Changing a minibinder against a Nitrospirota starvation-inducible protein

The target is a starvation-inducible protein from Nitrospirota.

Target sequence: MKTFLFLAGFMLLINGCSYAVSRDLVAQSDKSITLQQIQADPARLAGTTVILGGEIIAIRVAKQGTLIEVLERPLDLWGKPKRTVQSGGRFLLLHSRALDTIVFTPGREITAAAQVKGTFEKGLTGEEIEHPLLVTRELKLWERERAADRPIWWDPLHDPHAQPRRE

Starting minibinder sequence: NDPGFNLPNFLLINELRQKAKKIKKIAEDKGDEEAERLYKAAYATIEISKKLDPDTASIILRRALAIAEAFLASQ

Backbone model:
Amino acid sequence: MKTFLFLAGFMLLINGCSYAVSRDLVAQSDKSITLQQIQADPARLAGTTVILGGEIIAIRVAKQGTLIEVLERPLDLWGKPKRTVQSGGRFLLLHSRALDTIVFTPGREITAAAQVKGTFEKGLTGEEIEHPLLVTRELKLWERERAADRPIWWDPLHDPHAQPRRE
Amino acid sequence: NDPGFNLPNFLLINELRQKAKKIKKIAEDKGDEEAERLYKAAYATIEISKKLDPDTASIILRRALAIAEAFLASQ
């Protein structure tokens, strides 16, 4: 009894470090396909599931779903975008649900298991640039970076008795 | 949420623009007058659709897309 409870507790701890998307979608994904390959010939790769992520650049939400323009970043071992690594370009995600724009804001990081659909001739910001278009199968939003990773300092023009805004 | 943003029509516009681009290349490569009229009509339809209610815009976009697809299939 005690040995079983200890092993169950250990397995729960291991599962707390899971990958960005489900194991089934990871298994279905083609890890050999890069964003550059999709950009080069999206029609040839249509229907393929890949895992891509990065930083939200722009979002447009309607009742029928959401378009997200993403600045691609290479992913770490857990599928989290590496902000300090150079982007491989931009892509658009078509998501079937209306996302909350208070939660999904520009600058936030996401990872998607998504199916290659084709191209989109125009970015959400109005640029006339072709981007890969993919349809999400699963979408993860990463937590914001902690405030401890930014300098904390007093503004010399700031009232020393006022507290910083916490919003 | 953008209540003025219609996602299905936005996607139809993207599809029609891609077809019009292919038809434009045919017009330029072959001097095809029908292709020239069709791609110009497709671009005009896209612009008109932005000024219409969503249901009317959907109708004209789908009609223009069907015409463009039929032309491309005939090539």

All structures and binding outcomes described here are computed predictions, not measurements.

The first candidate changes the binder's phenylalanine 5 to methionine and leucine 11 to lysine. Phe5, in the opening loop, rests against target Arg60, Val61 and Ala62, while Leu11, in the first helix, touches target Leu94. The result is a far poorer predicted binder than the starting design. It has no reliable placement on the target, perhaps because it both loses a ring and brings charge to a nonpolar contact.

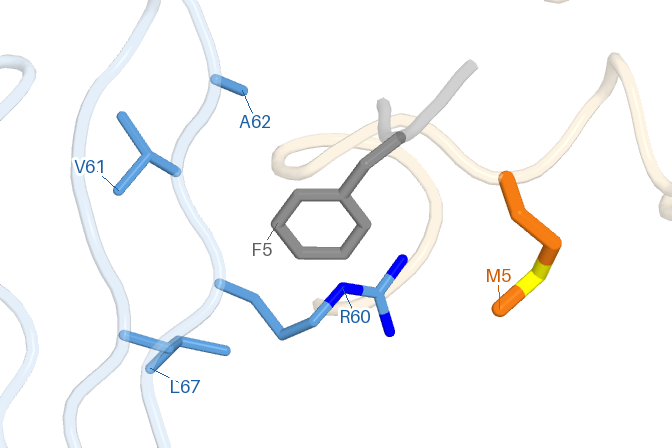
Phenylalanine 5 (gray) to methionine (orange), overlaid on the earlier pose, with target Arg60, Val61, Ala62 and Leu67 (blue). Throughout, dashed lines are the polar contacts of just the one model drawn; the text goes by what most predictions agree on, which may be fewer bonds.

The starting design remains the current lead, and the next candidate changes phenylalanine 5 to tyrosine and arginine 17 to glutamine. Arg17, in the first helix, lies against target Glu121, near the similarly charged target Lys122. This is a much poorer predicted binder. No dependable pose emerges, and either change could be responsible.

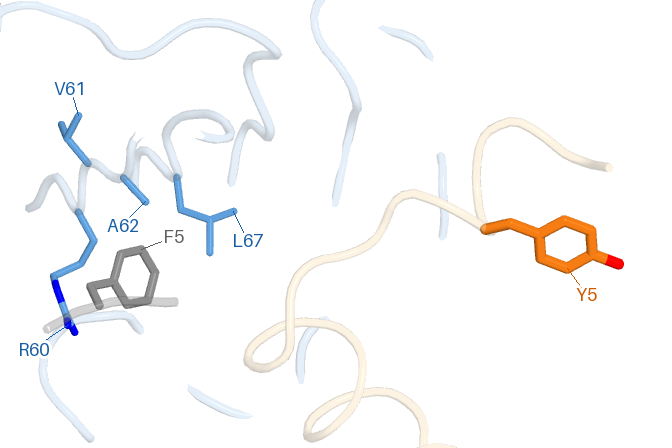
Phenylalanine 5 to tyrosine, overlaid on the earlier pose, with target Arg60, Val61, Ala62 and Leu67.

Next come aspartate 2 to serine and phenylalanine 10 to alanine. Asp2, in the loop, forms a salt bridge with target Arg60 and a backbone-to-backbone hydrogen bond with target Val61. Phe10, in the first helix, contacts target Leu67, Phe120 and Leu124. The pair gives a better predicted binder, which becomes the current lead. Ser2 lies against Arg60 and hydrogen bonds to the Val61 backbone, Ala10 only grazes Phe120, and binder Arg17 gains a salt bridge with target Glu121. Serine may suit the target strand, and the ring at position 10 appears dispensable.

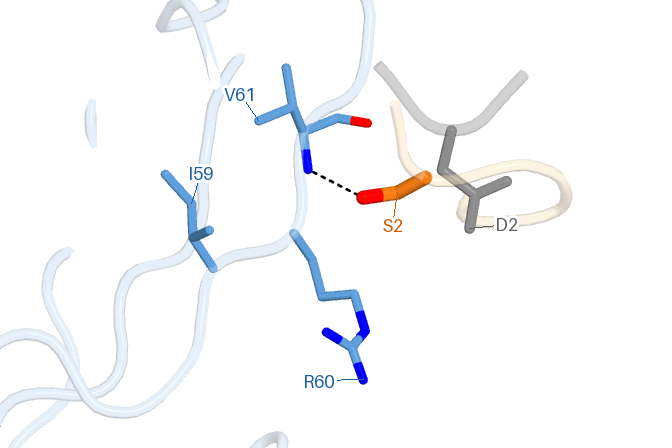
Aspartate 2 to serine, with target Ile59, Arg60 and Val61.

Phenylalanine 5 to glutamine is then paired with lysine 21 to glycine. Phe5 sits against target residues 60 to 62, and Lys21, in the first helix, forms salt bridges with target Glu121 and Glu130. A far poorer predicted binder results, with no trustworthy pose. Lost nonpolar packing, lost charge pairing and glycine's tendency to loosen helices could all contribute.

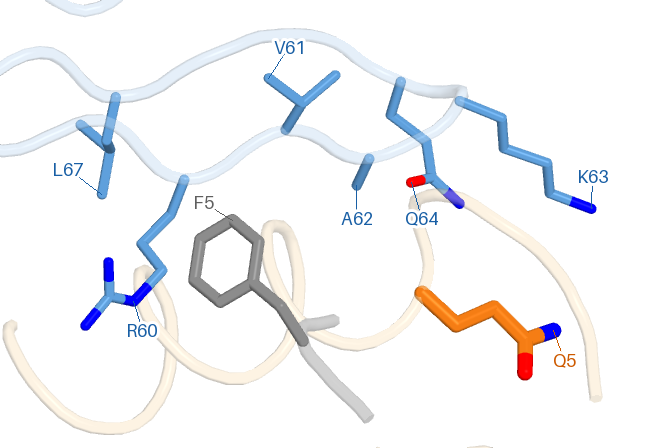
Phenylalanine 5 to glutamine, overlaid on the earlier pose, with target Arg60 through Gln64 and Leu67.

Another candidate changes lysine 50 to glutamate and aspartate 53 to serine. Lys50, in the second helix, sits near target Lys122, while Asp53, in a loop, has no consistent target contact. This is a better predicted binder, and both changes carry forward. Neither new residue steadily touches the target. At target Glu121, binder Gln18 gains packing and binder Arg17 loses its salt bridge. Relief of repulsion from Lys122 is a plausible reason, though neither change is tested alone.

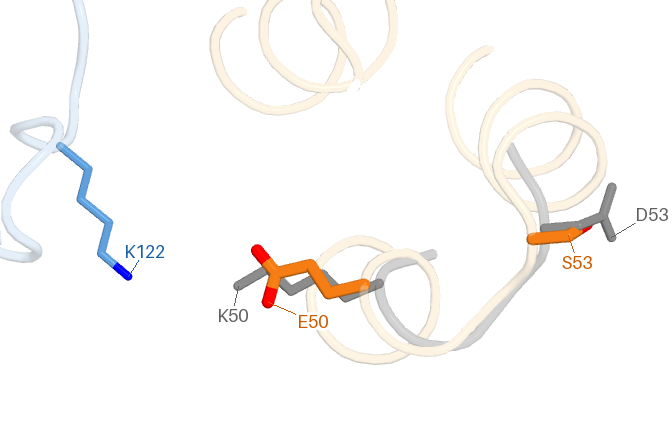
Lysine 50 to glutamate and aspartate 53 to serine, with target Lys122.

In the first helix, leucine 7 to alanine accompanies glutamine 18 to alanine. Leu7 nestles among target Gln64, Gly65, Leu67 and Leu94, while Gln18 touches target Glu121 and hydrogen bonds to the backbone of target Thr119. The candidate is a much poorer predicted binder and cannot be placed with confidence. Alanine probably fills too little of the leucine's space, and its side chain cannot hydrogen bond.

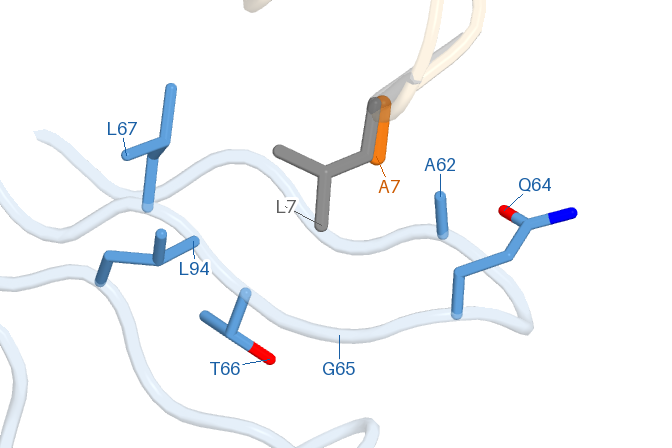
Leucine 7 to alanine, overlaid on the earlier pose, with target Gln64, Gly65, Leu67 and Leu94.

The following candidate changes serine 2 to tryptophan and asparagine 14 to isoleucine. Ser2 bonds to the backbone of target Val61. Asn14, in the first helix, hydrogen bonds to the target backbone at Thr119 and Glu121 and touches Phe120 between them. Together the changes make a far poorer predicted binder. Its placement is uncertain, possibly through crowding at position 2, lost hydrogen bonds at position 14, or both.

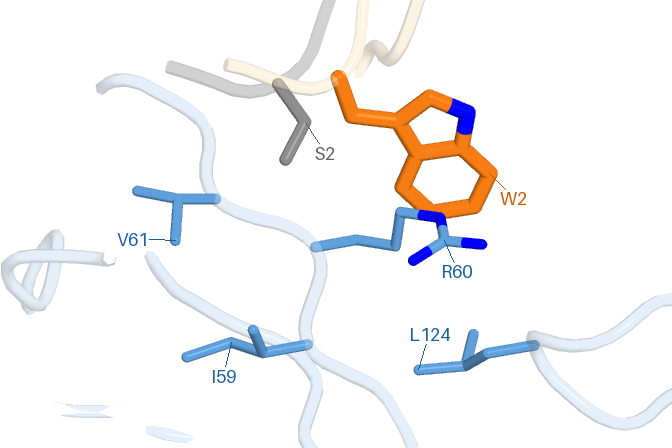
Serine 2 to tryptophan, overlaid on the earlier pose, with target Ile59, Arg60, Val61 and Leu124.

Four changes then come together: asparagine 1 to leucine, serine 2 to valine, proline 8 to histidine and glutamine 18 to asparagine. On the target, Asn1 touches Ala62, Ser2 meets Arg60 and Val61, Pro8 touches Gln64, and Gln18 reaches Thr119 and Glu121. The outcome is a much poorer predicted binder, lacking a reliable pose. Valine has no hydroxyl and asparagine reaches less far than glutamine, but no single cause can be picked out.

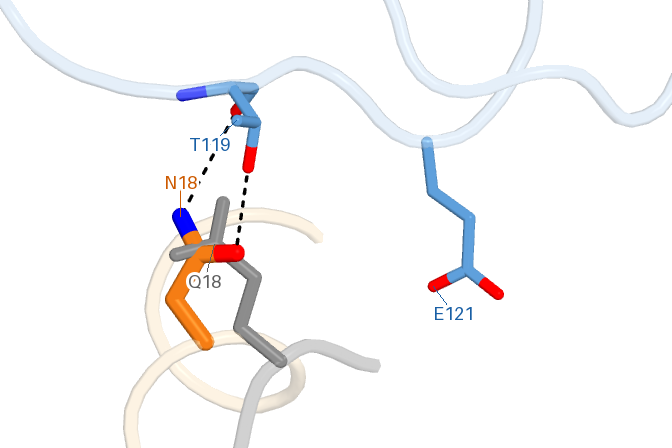
Glutamine 18 to asparagine, with target Thr119 and Glu121.

A single change, serine 2 to aspartate, restores the starting residue beside target Arg60 and Val61. This candidate is a poorer predicted binder than the current lead. Asp2 recovers the Arg60 salt bridge but loses the hydrogen bonding to Val61, suggesting that fitting the strand's backbone matters more here than pairing charges.

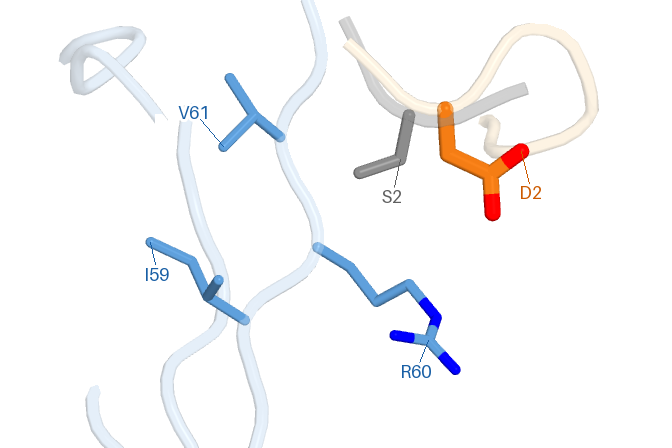
Serine 2 to aspartate, with target Ile59, Arg60 and Val61.

Phenylalanine 5 to tyrosine is now tried alone. In the current lead, Phe5 contacts target Arg60, Val61, Ala62 and Leu67. The change yields a far poorer predicted binder with no convincing pose. Tyrosine adds only a hydroxyl, so the site probably lacks either room or a hydrogen-bond partner for it.

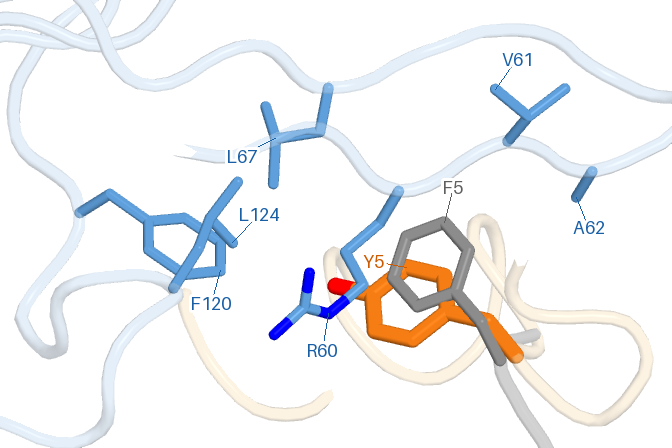
Phenylalanine 5 to tyrosine, with target Arg60, Val61, Ala62, Leu67, Phe120 and Leu124.

The next candidate combines phenylalanine 5 to aspartate, at that same site, with glutamine 18 to lysine, beside target Thr119 and Glu121. It is a much poorer predicted binder, and its position on the target is unresolved. Burying a charge where the ring sat is likely costly, although the pair does not separate the two effects.

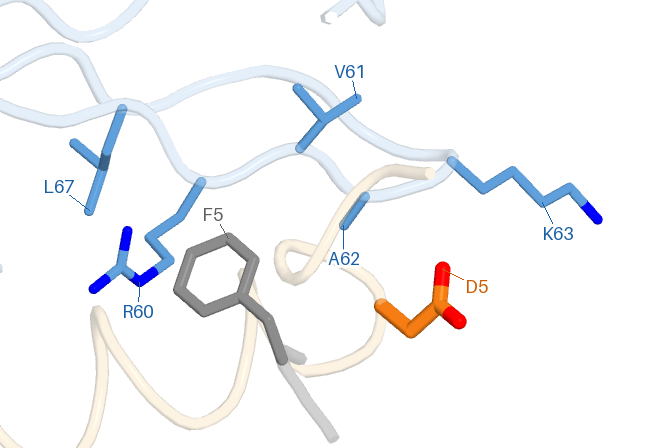
Phenylalanine 5 to aspartate, overlaid on the earlier pose, with target Arg60 through Lys63 and Leu67.

Arginine 17 to methionine replaces a residue that lies against target Glu121 and close to target Lys122. A better predicted binder results and becomes the current lead. Met17 keeps the Glu121 contact, and binder Gln18 gains a hydrogen bond to that glutamate. Being long but neutral, methionine probably preserves the packing while removing repulsion from Lys122.

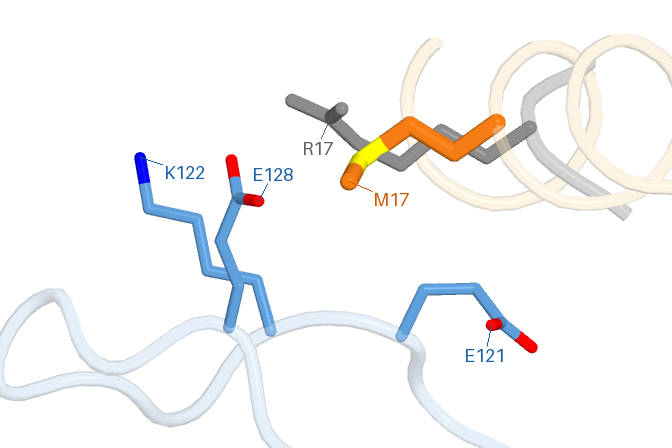
Arginine 17 to methionine, with target Glu121, Lys122 and Glu128.

Another candidate changes asparagine 1 to leucine, asparagine 6 to aspartate, glutamine 18 to lysine and isoleucine 23 to leucine. Asn1 touches target Ala62, and Gln18 hydrogen bonds to target Thr119 and Glu121. Asn6 in the loop and Ile23 in the first helix have no lasting target contact. The combination is a better predicted binder, so all four are kept. Leu1 spreads across target Val61, Ala62 and Lys63, and Asp6 hydrogen bonds to target Gln64. Lys18 retains the Thr119 backbone bond and rests against Thr119 and Glu121. Leu23 still makes no steady contact, while binder Met17 now also touches target Lys122. The loop's broader contact may explain the gain, but no change can be credited alone.

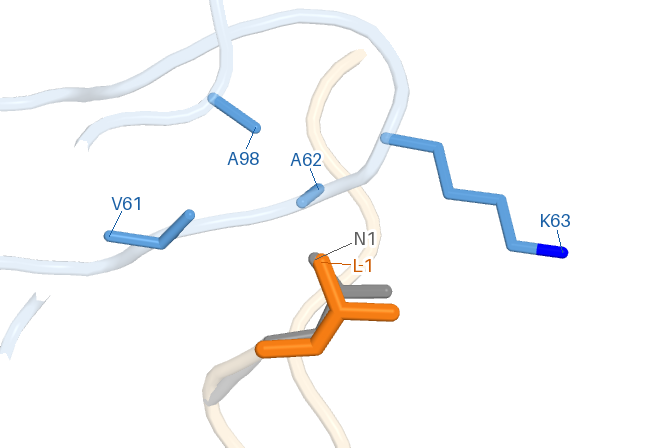
Asparagine 1 to leucine, with target Val61, Ala62, Lys63 and Ala98.

Asparagine 14 to isoleucine is then tried by itself. Asn14 still touches target Phe120 and bonds to the backbone on either side of it. This is a far poorer predicted binder, without a dependable pose. Isoleucine's side chain cannot make those hydrogen bonds, which suggests that they anchor the helix.

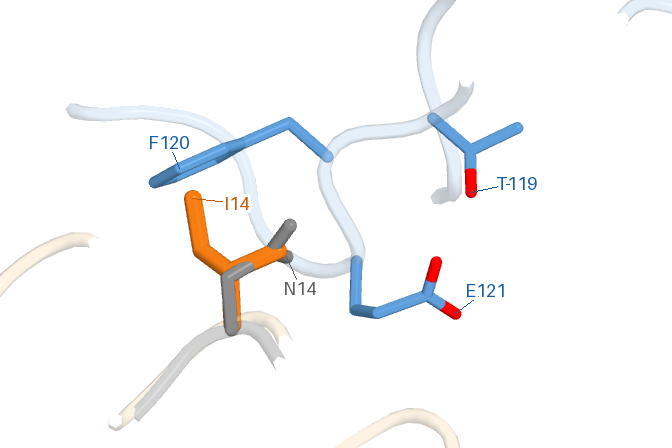
Asparagine 14 to isoleucine, overlaid on the earlier pose, with target Thr119, Phe120 and Glu121.

Leucine 1 to valine comes with asparagine 14 to aspartate. Leu1 covers target residues 61 to 63, and Asn14 holds target residues 119 to 121. The pair produces a much poorer predicted binder that cannot be reliably placed. Aspartate has asparagine's shape but lacks its hydrogen-bond-donating amide, a likely problem against backbone carbonyls. Valine's shorter reach may also matter.

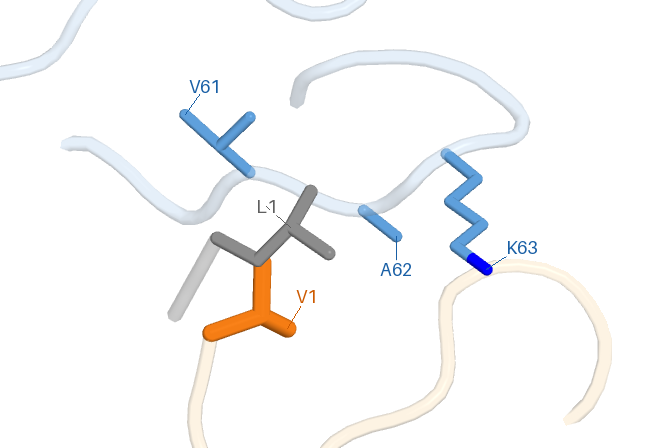
Leucine 1 to valine, overlaid on the earlier pose, with target Val61, Ala62 and Lys63.

A further candidate changes aspartate 6 to alanine and leucine 7 to glutamine. Asp6 hydrogen bonds to target Gln64, and Leu7 sits among target Gln64, Gly65, Leu67 and Leu94. It is a far poorer predicted binder. The modelled pose is different, and neither new residue keeps a target contact. Losing the hydrogen bond and making position 7 polar may together release this end of the helix.

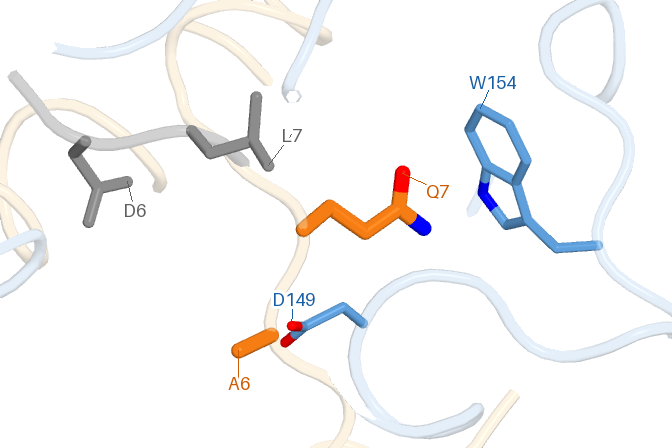
Leucine 7 to glutamine and aspartate 6 to alanine, with the old binder overlaid on the new pose, beside target Asp149 and Trp154.

The best design overall carries Leu1, Ser2, Asp6, Ala10, Met17, Lys18, Leu23, Glu50 and Ser53. It is a far better predicted binder than the starting design, with a confidently modelled interface.

Final sequence: LSPGFDLPNALLINELMKKAKKLKKIAEDKGDEEAERLYKAAYATIEISEKLSPDTASIILRRALAIAEAFLASQ

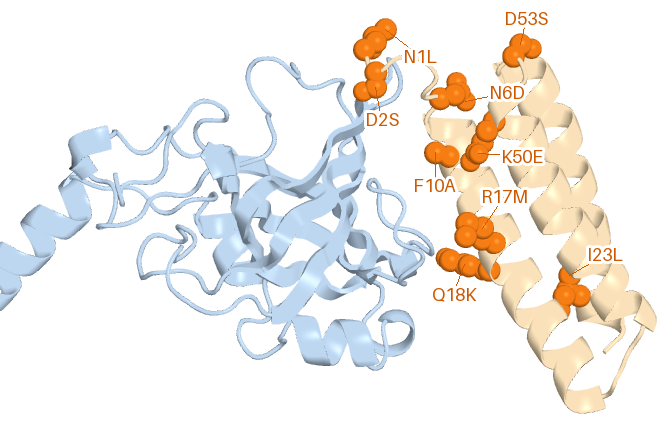
The final complex, with the target pale blue, the binder pale orange and side chains that differ from the start as orange spheres.

The predictions favor a binder that engages two stretches of this target. Along target residues 60 to 67 and Leu94, they favor a small polar serine at binder position 2 for backbone hydrogen bonding, phenylalanine at 5 and a nonpolar leucine at 7. Binder Leu1, Asp6 and Pro8 add contacts there, although these, like Leu7, are only tested alongside other changes. Along target residues 119 to 122, they favor asparagine's amide at binder position 14 and neutral methionine at 17, supported by a long polar glutamine or lysine at 18 and by Lys21 pairing with target Glu121. They disfavor aspartate at 2, replacing Phe5 even with tyrosine, and losing the amide at 14. Less directly, they argue against a small or polar residue at 7 and against positive charge close to target Lys122.